Designing a minibinder against an Edaphobacter protein

The target is a carboxypeptidase regulatory-like domain-containing protein from Edaphobacter, and the sequence used may be just one domain of it. Its site centers on a short helix near the C-terminus and the loops beside it. The binder is a helical miniprotein of 67 residues. All structures and effects on binding described here are computed, not measured.

Target sequence: MNNQLSRVCLVLLACFSLFQTVSAETIRIRVLNVHNGRPVAHEKVSLYIRGEKGALDYITDIDGAFTVDLNPSTALLPSTEWWITCRTVNPTAPHLFSVDLIHNEGATDENTCGKAKSEVIRGTLTRVARKASLFENMAR

Starting binder: GFTPEQLAKFAEYYELLKNEYPAVLEELGLDPNKMDADEVDATIIRHYAKRAGLTEDQFRELLALAQ

A model of the two together, with the target as the first chain:
Amino acid sequence: MNNQLSRVCLVLLACFSLFQTVSAETIRIRVLNVHNGRPVAHEKVSLYIRGEKGALDYITDIDGAFTVDLNPSTALLPSTEWWITCRTVNPTAPHLFSVDLIHNEGATDENTCGKAKSEVIRGTLTRVARKASLFENMAR
Amino acid sequence: GFTPEQLAKFAEYYELLKNEYPAVLEELGLDPNKMDADEVDATIIRHYAKRAGLTEDQFRELLALAQ
Repeated sequence: MNNQLSRVCLVLLACFSLFQTVSAETIRIRVLNVHNGRPVAHEKVSLYIRGEKGALDYITDIDGAFTVDLNPSTALLPSTEWWITCRTVNPTAPHLFSVDLIHNEGATDENTCGKAKSEVIRGTLTRVARKASLFENMAR
Repeated sequence: GFTPEQLAKFAEYYELLKNEYPAVLEELGLDPNKMDADEVDATIIRHYAKRAGLTEDQFRELLALAQ
């Protein structure tokens, strides 16, 4: 007569299984204006993930930020339609950001196109960008 | 409406801006890394609207139509 014990064991095994399937880490992504360091608030950011079609779309909050839960092995590229990021020293190679690196150390652009400072903050990917001119989008 | 001369100059400047934007920035002394995009846009529009015999509002209207 151990149906109650069997069911408790199955529930405990299921709970252990759920506990052992932790595969996501929370990171924060924010966008700052290259000229003045102010947040790029209320703008759409599209996350392109290596190996996946399409993008995940988010809207930045008043601090220019949003949070996302992603697998630590994920490599991503945040993109904006009307804001141009400053590229790093290697502009010809794809520049992807590791969720694991962001979560454990933080990551940021080097601001080569403005005067705003961009600090590395653990758990945060900080992008610096400038608003595209009307004519830059027309040309591109 | 617009005169044929105004439209011809607009078309010339539209193609210049589309195809030679870096040269326009250099000629006008504009640096998007030092100026807000609205300031860059306003300066460009003021410059070419004047040369086309258009107001800035008219130039902006033609830009919207050309999209």

At the outset, the binder's Leu17, Tyr21, Asp41, Ile44, Ile45 and Leu63 surround the target's Phe135, while a binder loop reaches the target's His35, Cys113 and Arg130. Each mutant is made from, and compared with, the working design, meaning the best one so far.

The first mutant changes tyrosine 21 to phenylalanine in helix 1, and is predicted to be affinity-enhancing. Removing the hydroxyl costs a hydrogen bond to the target's Ser133, but the ring still rests on Phe135 and Glu136. Elsewhere, the binder's Pro32 gains contact with Glu136, while its Met35 loses a backbone hydrogen bond and its Asp38 a salt bridge. Nonpolar packing at position 21 seems to matter more than the hydroxyl. Phe21 enters the working design.

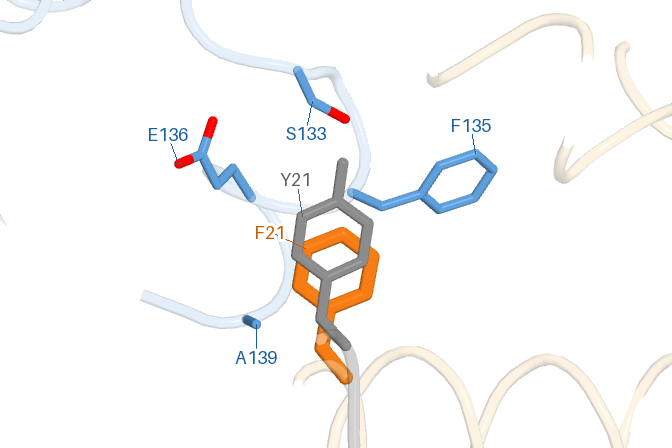
Tyrosine 21 to phenylalanine beside the target's Ser133, Phe135 and Glu136, with the old side chain gray, the new one orange and target residues blue. Dashes in these pictures mark polar contacts in a single prediction; the text goes by what most predictions agree on, which may be fewer bonds.

With lysine 18 to alanine, lysine 34 to methionine, alanine 37 to glutamate and leucine 63 to glutamate, the binder is expected to grip the target worse. Ala18, like the lysine, only grazes the target. Met34 in the loop gains a backbone hydrogen bond to the target's Cys113, and Glu37 in helix 2 adds contact with Ser133. Glu63 in helix 3, however, puts a charge against the target's nonpolar Phe135, a plausible cost that this mutant does not isolate.

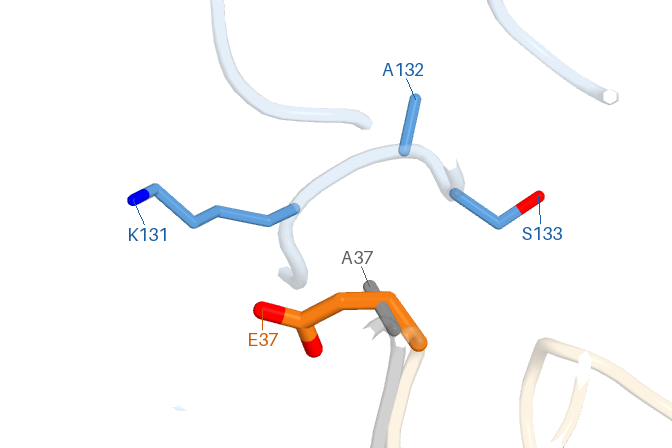
Alanine 37 to glutamate near the target's Lys131, Ala132 and Ser133.

Introduced together, proline 32 to tryptophan and aspartate 41 to phenylalanine are a large predicted setback for binding. No reliable complex emerges. Pro32, in the loop, had hydrogen-bonded through its backbone to the target's Arg130, and Asp41, in helix 2, to Ser133 and the Leu134 backbone. A phenyl ring cannot make the aspartate's bonds and may crowd the target helix.

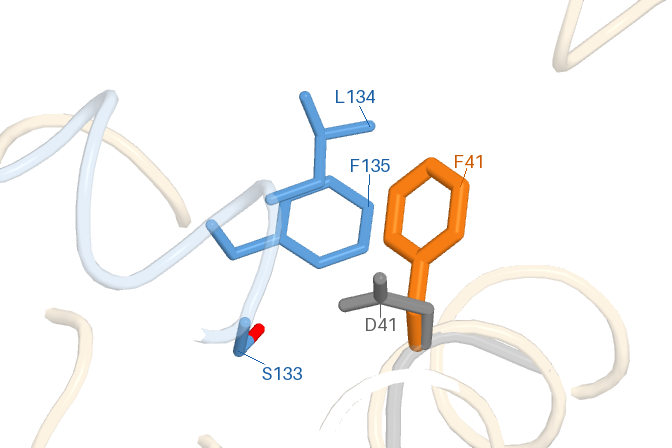
Aspartate 41 to phenylalanine, overlaid on the working design's pose, by the target's Ser133, Leu134 and Phe135.

Proline 32 to lysine with aspartate 41 to tyrosine is predicted to be strongly affinity-reducing. Again the binder's placement is uncertain. Tyrosine offers a hydroxyl, but much farther out than the aspartate's oxygens, and losing proline may loosen the loop. Either replacement could be responsible.

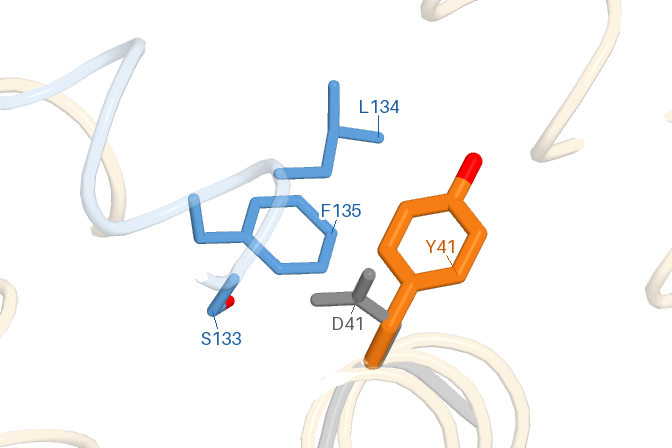
Aspartate 41 to tyrosine, overlaid on the working design's pose, by the target's Ser133, Leu134 and Phe135.

With phenylalanine 21 to tyrosine and leucine 63 to glycine, the modelled grip is far worse. No dependable binding mode is found. Both positions had touched the target's Phe135, but the starting binder accommodated Tyr21, so suspicion falls on glycine, which removes a packing side chain and tends to destabilize helices.

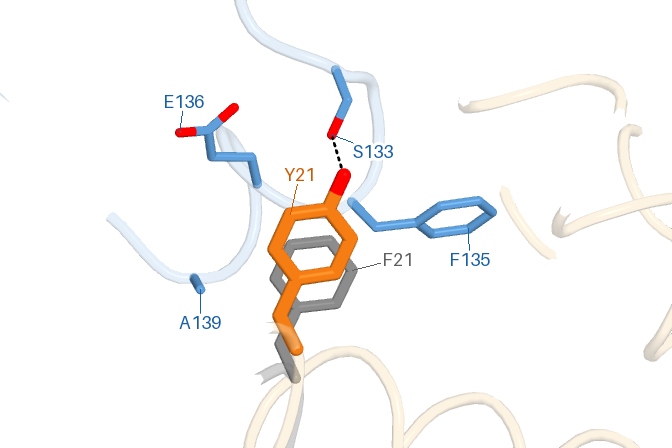
Phenylalanine 21 to tyrosine near the target's Ser133, Phe135 and Glu136.

Phenylalanine 21 to histidine with isoleucine 44 to arginine is a major setback for predicted binding. The complex is no longer well defined. Phe21 and Ile44, from helices 1 and 2, had both lain against the target's Phe135, and polar or charged substitutes probably make a poorer pocket for its ring.

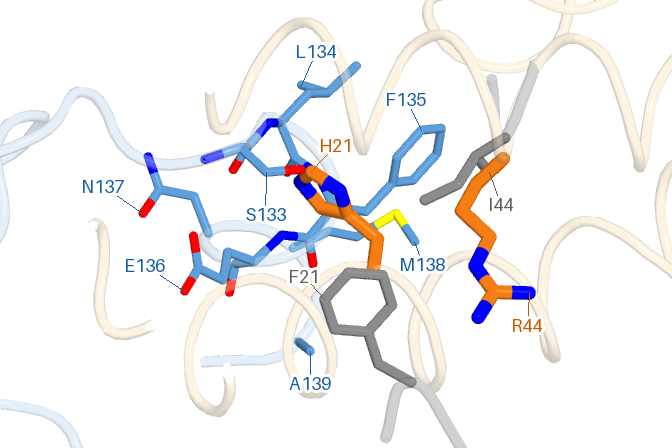
Phenylalanine 21 to histidine and isoleucine 44 to arginine, overlaid on the working design's pose, along the target's Ser133 to Ala139.

Aspartate 41 to asparagine is computed to be about affinity-neutral. The amide keeps the hydrogen bond to the target's Leu134 backbone, although the bond to Ser133 and the contact with Phe135 go. This suggests that a small hydrogen-bonding group suffices here, charged or not. The working design keeps Asp41.

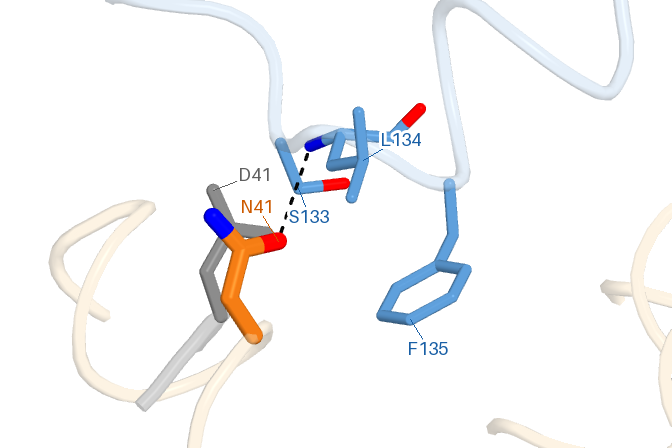
Aspartate 41 to asparagine beside the target's Ser133, Leu134 and Phe135.

With proline 32 to glutamate and methionine 35 to aspartate, both in the loop, the binder is predicted to hold the target less well. Glu32 preserves the backbone bond to the target's Arg130 but brings its negative charge close to Glu136, where repulsion is likely. Asp35 only brushes the target's His35, and the binder's Asp41 loses its bond to Ser133.

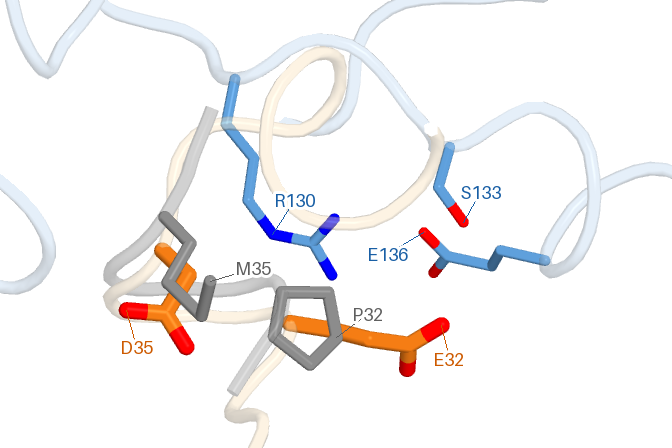
Proline 32 to glutamate and methionine 35 to aspartate, with the target's Arg130, Ser133 and Glu136.

Asparagine 33 to tyrosine with isoleucine 44 to lysine sets predicted binding far back. The mutant has no trustworthy placement. Asn33, in the loop, had touched the target's Cys113 and hydrogen-bonded to Arg130. Tyrosine may be too large there, while lysine brings charge to the pocket around Phe135.

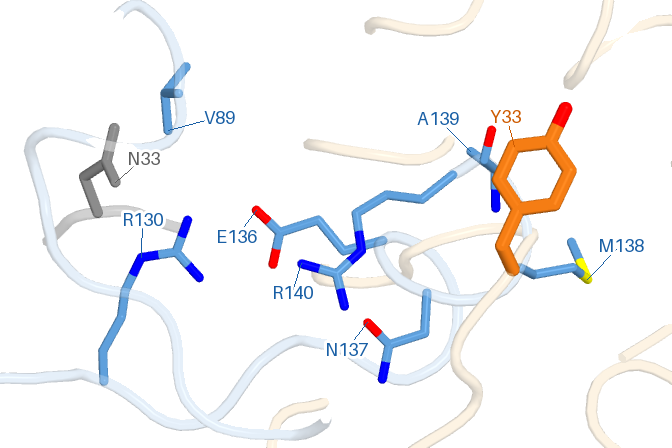
Asparagine 33 to tyrosine, overlaid on the working design's pose, with target residues including Val89, Arg130 and Glu136.

Phenylalanine 21 to tyrosine with isoleucine 44 to tryptophan is expected to be sharply affinity-reducing. The binding mode is again unresolved. Tryptophan is hydrophobic, but may be too bulky for the space Ile44 fills beside the target's Phe135.

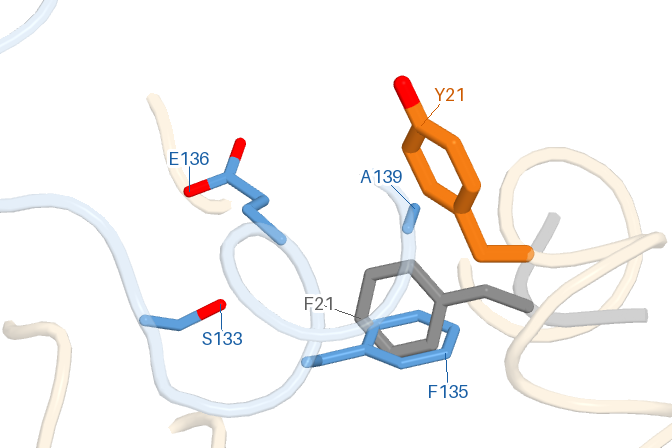
Phenylalanine 21 to tyrosine, with the target's Ser133, Phe135, Glu136 and Ala139.

With leucine 17 to tryptophan and leucine 25 to glutamate, both in helix 1, the predicted grip improves. Trp17 keeps the leucine's contact with the target's Phe135 and extends to Met138. Leu25 had no lasting contact, whereas Glu25 forms a salt bridge with the target's Arg87, which the binder's Asn33 now also engages. Wider packing and charge pairing could each contribute, despite Asp41 losing its bond to Ser133. Both replacements join the working design.

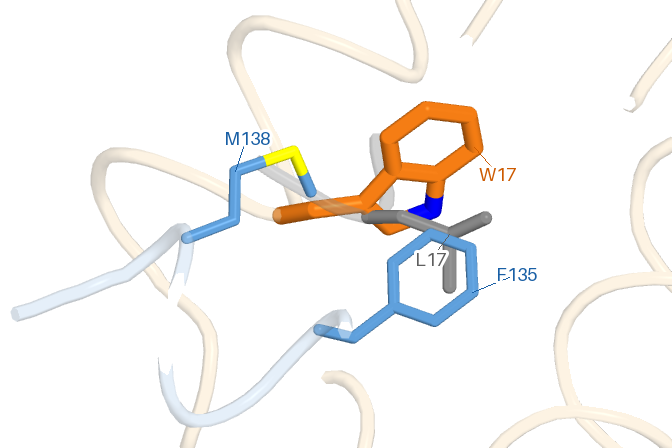
Leucine 17 to tryptophan beside the target's Phe135 and Met138.

Isoleucine 44 to tyrosine with isoleucine 45 to arginine, in helix 2, is a setback for modelled binding. Both new side chains still touch the target's Phe135, and the binder's Trp17 and Leu63 even gain contacts. These contacts do not explain the decline, though more polar groups may suit the ring less well.

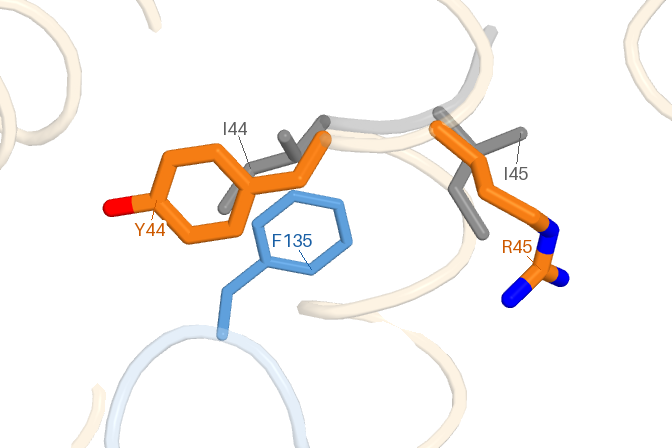
Isoleucine 44 to tyrosine and isoleucine 45 to arginine around the target's Phe135.

Tyrosine 14 to methionine, proline 32 to lysine, isoleucine 45 to leucine and leucine 63 to lysine are together predicted to be strongly affinity-reducing. No convincing complex results. Tyr14 in helix 1 had covered the target's Met138, Pro32 had lain against Arg87, and Ile45 and Leu63 against Phe135. The lysines are the likelier causes, since one would face a positive arginine and the other a nonpolar ring.

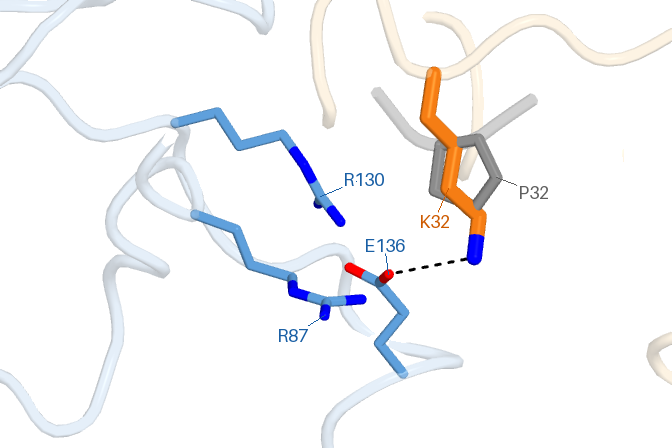
Proline 32 to lysine near the target's Arg87, Arg130 and Glu136.

With phenylalanine 21 to tyrosine and asparagine 33 to aspartate, the binder is expected to grip better. Tyr21 makes the same contacts as the phenylalanine. Asp33 turns a hydrogen bond with the target's Arg130 into a salt bridge, adds a bond to the Thr88 backbone and touches Cys86. Since tyrosine was the less favored residue earlier, aspartate is the likelier source of the gain. Both are carried forward.

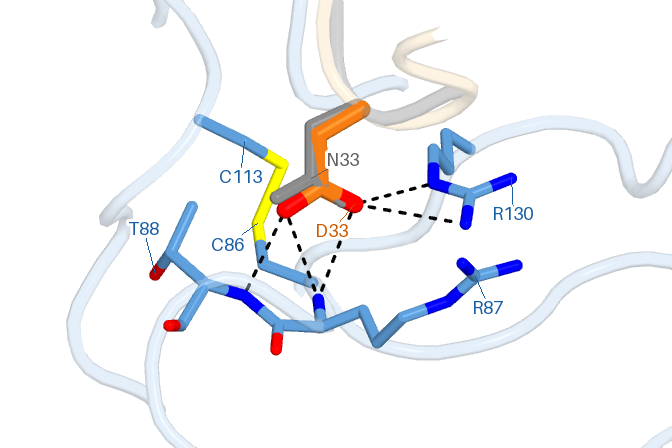
Asparagine 33 to aspartate among the target's Cys86, Arg87, Thr88, Cys113 and Arg130.

Glutamate 25 to aspartate with lysine 34 to phenylalanine is a large setback for computed binding. Yet Asp25 retains the salt bridge to the target's Arg87, and Phe34 settles against Cys113, which the lysine only skimmed. The contacts leave this loss unexplained.

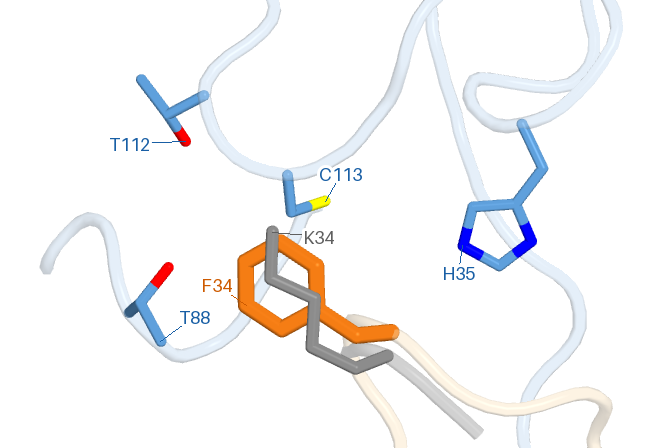
Lysine 34 to phenylalanine near the target's His35, Thr112 and Cys113.

Tryptophan 17 to tyrosine with aspartate 33 to asparagine is predicted to be affinity-reducing. Tyr17 still meets the target's Phe135, but with a smaller ring. Asn33 gains a backbone bond to the target's His35, gives up the Thr88 bond and reduces the Arg130 salt bridge to a hydrogen bond. Either replacement may contribute.

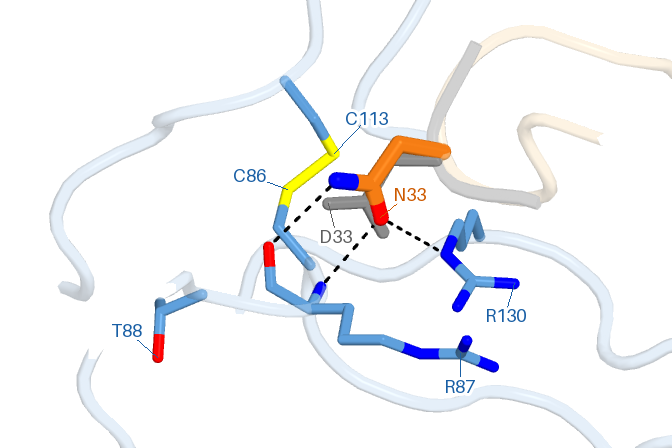
Aspartate 33 to asparagine among the target's Cys86, Arg87, Thr88 and Arg130.

With lysine 18 to asparagine, proline 32 to asparagine, aspartate 41 to valine and isoleucine 44 to threonine, the predicted grip is far weaker. The binder cannot be placed reliably. Lys18 had lain on the target's Met138, and Pro32 on Arg87 and Glu136. Valine cannot reproduce Asp41's bonds to the target backbone, and threonine offers Phe135 less nonpolar surface, so several causes are plausible.

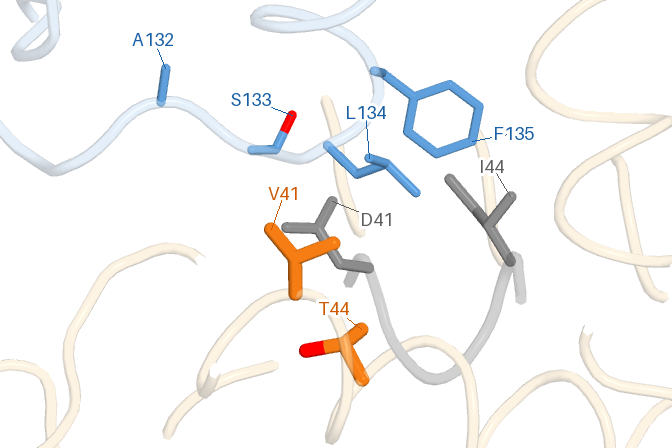
Aspartate 41 to valine and isoleucine 44 to threonine by the target's Ser133, Leu134 and Phe135.

Introduced together, tyrosine 21 to leucine, aspartate 33 to asparagine, aspartate 41 to asparagine and glutamine 67 to methionine improve predicted binding. Leu21 still packs against the target's Phe135 and Glu136, though not Ala139. Asn33 again trades the salt bridge and Thr88 bond for a bond to the target's His35, and Asn41 keeps hold of the Leu134 backbone. At the binder's C-terminus, where glutamine made only glancing contact, Met67 rests on the target's Trp82 and Leu134. This hydrophobic contact may help, but no replacement can be credited alone. All four are kept.

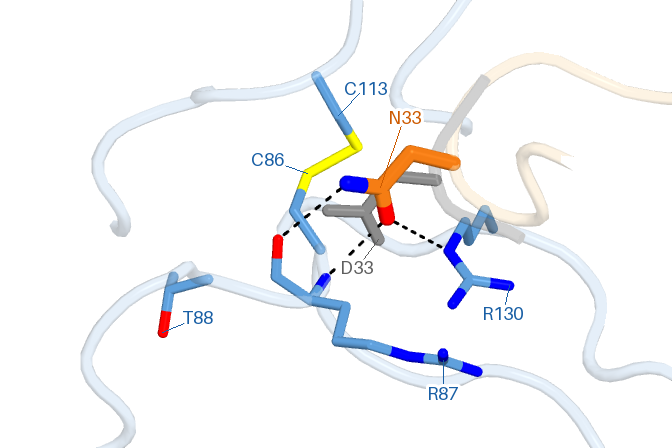
Aspartate 33 to asparagine beside the target's Cys86, Arg87, Cys113 and Arg130.

This mutant is the best design overall, with a confidently modelled interface and predicted binding far better than at the start. It differs from the starting binder at Trp17, Leu21, Glu25, Asn41 and Met67.

Final binder: GFTPEQLAKFAEYYELWKNELPAVEEELGLDPNKMDADEVNATIIRHYAKRAGLTEDQFRELLALAM

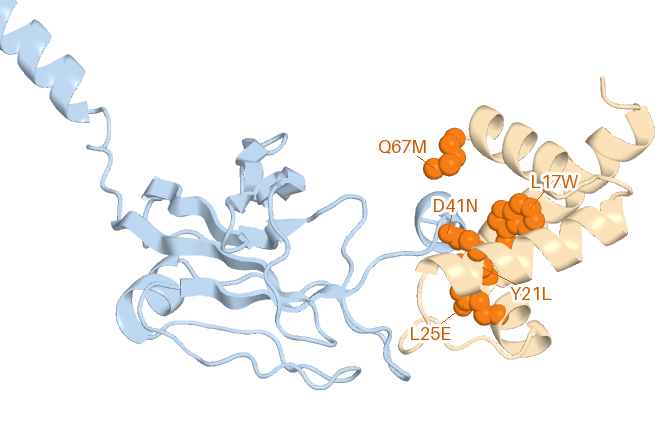
The final complex, with the target pale blue, the binder pale orange and side chains that differ from the start as orange spheres.

The predictions favor a largely nonpolar pocket for the target's Phe135, built from the binder's Trp17, Ile44, Ile45 and Leu63 and a leucine or aromatic ring at 21. Binder Tyr14 covers the target's Met138, and Met67 extends the packing to Trp82 and Leu134. Around this core they favor a small hydrogen-bonding residue, aspartate or asparagine, at binder position 41 for the Leu134 backbone and at 33 for Arg130 and the Arg87 backbone, along with proline at 32 and glutamate at 25 to pair with Arg87. They disfavor mutants with charge at 44, 45 or 63, glycine at 63, large rings at 33, 41 or 44, valine at 41, or an acid at 32 beside the target's Glu136. Those replacements all came with others, so the warnings apply most firmly to the combinations tried.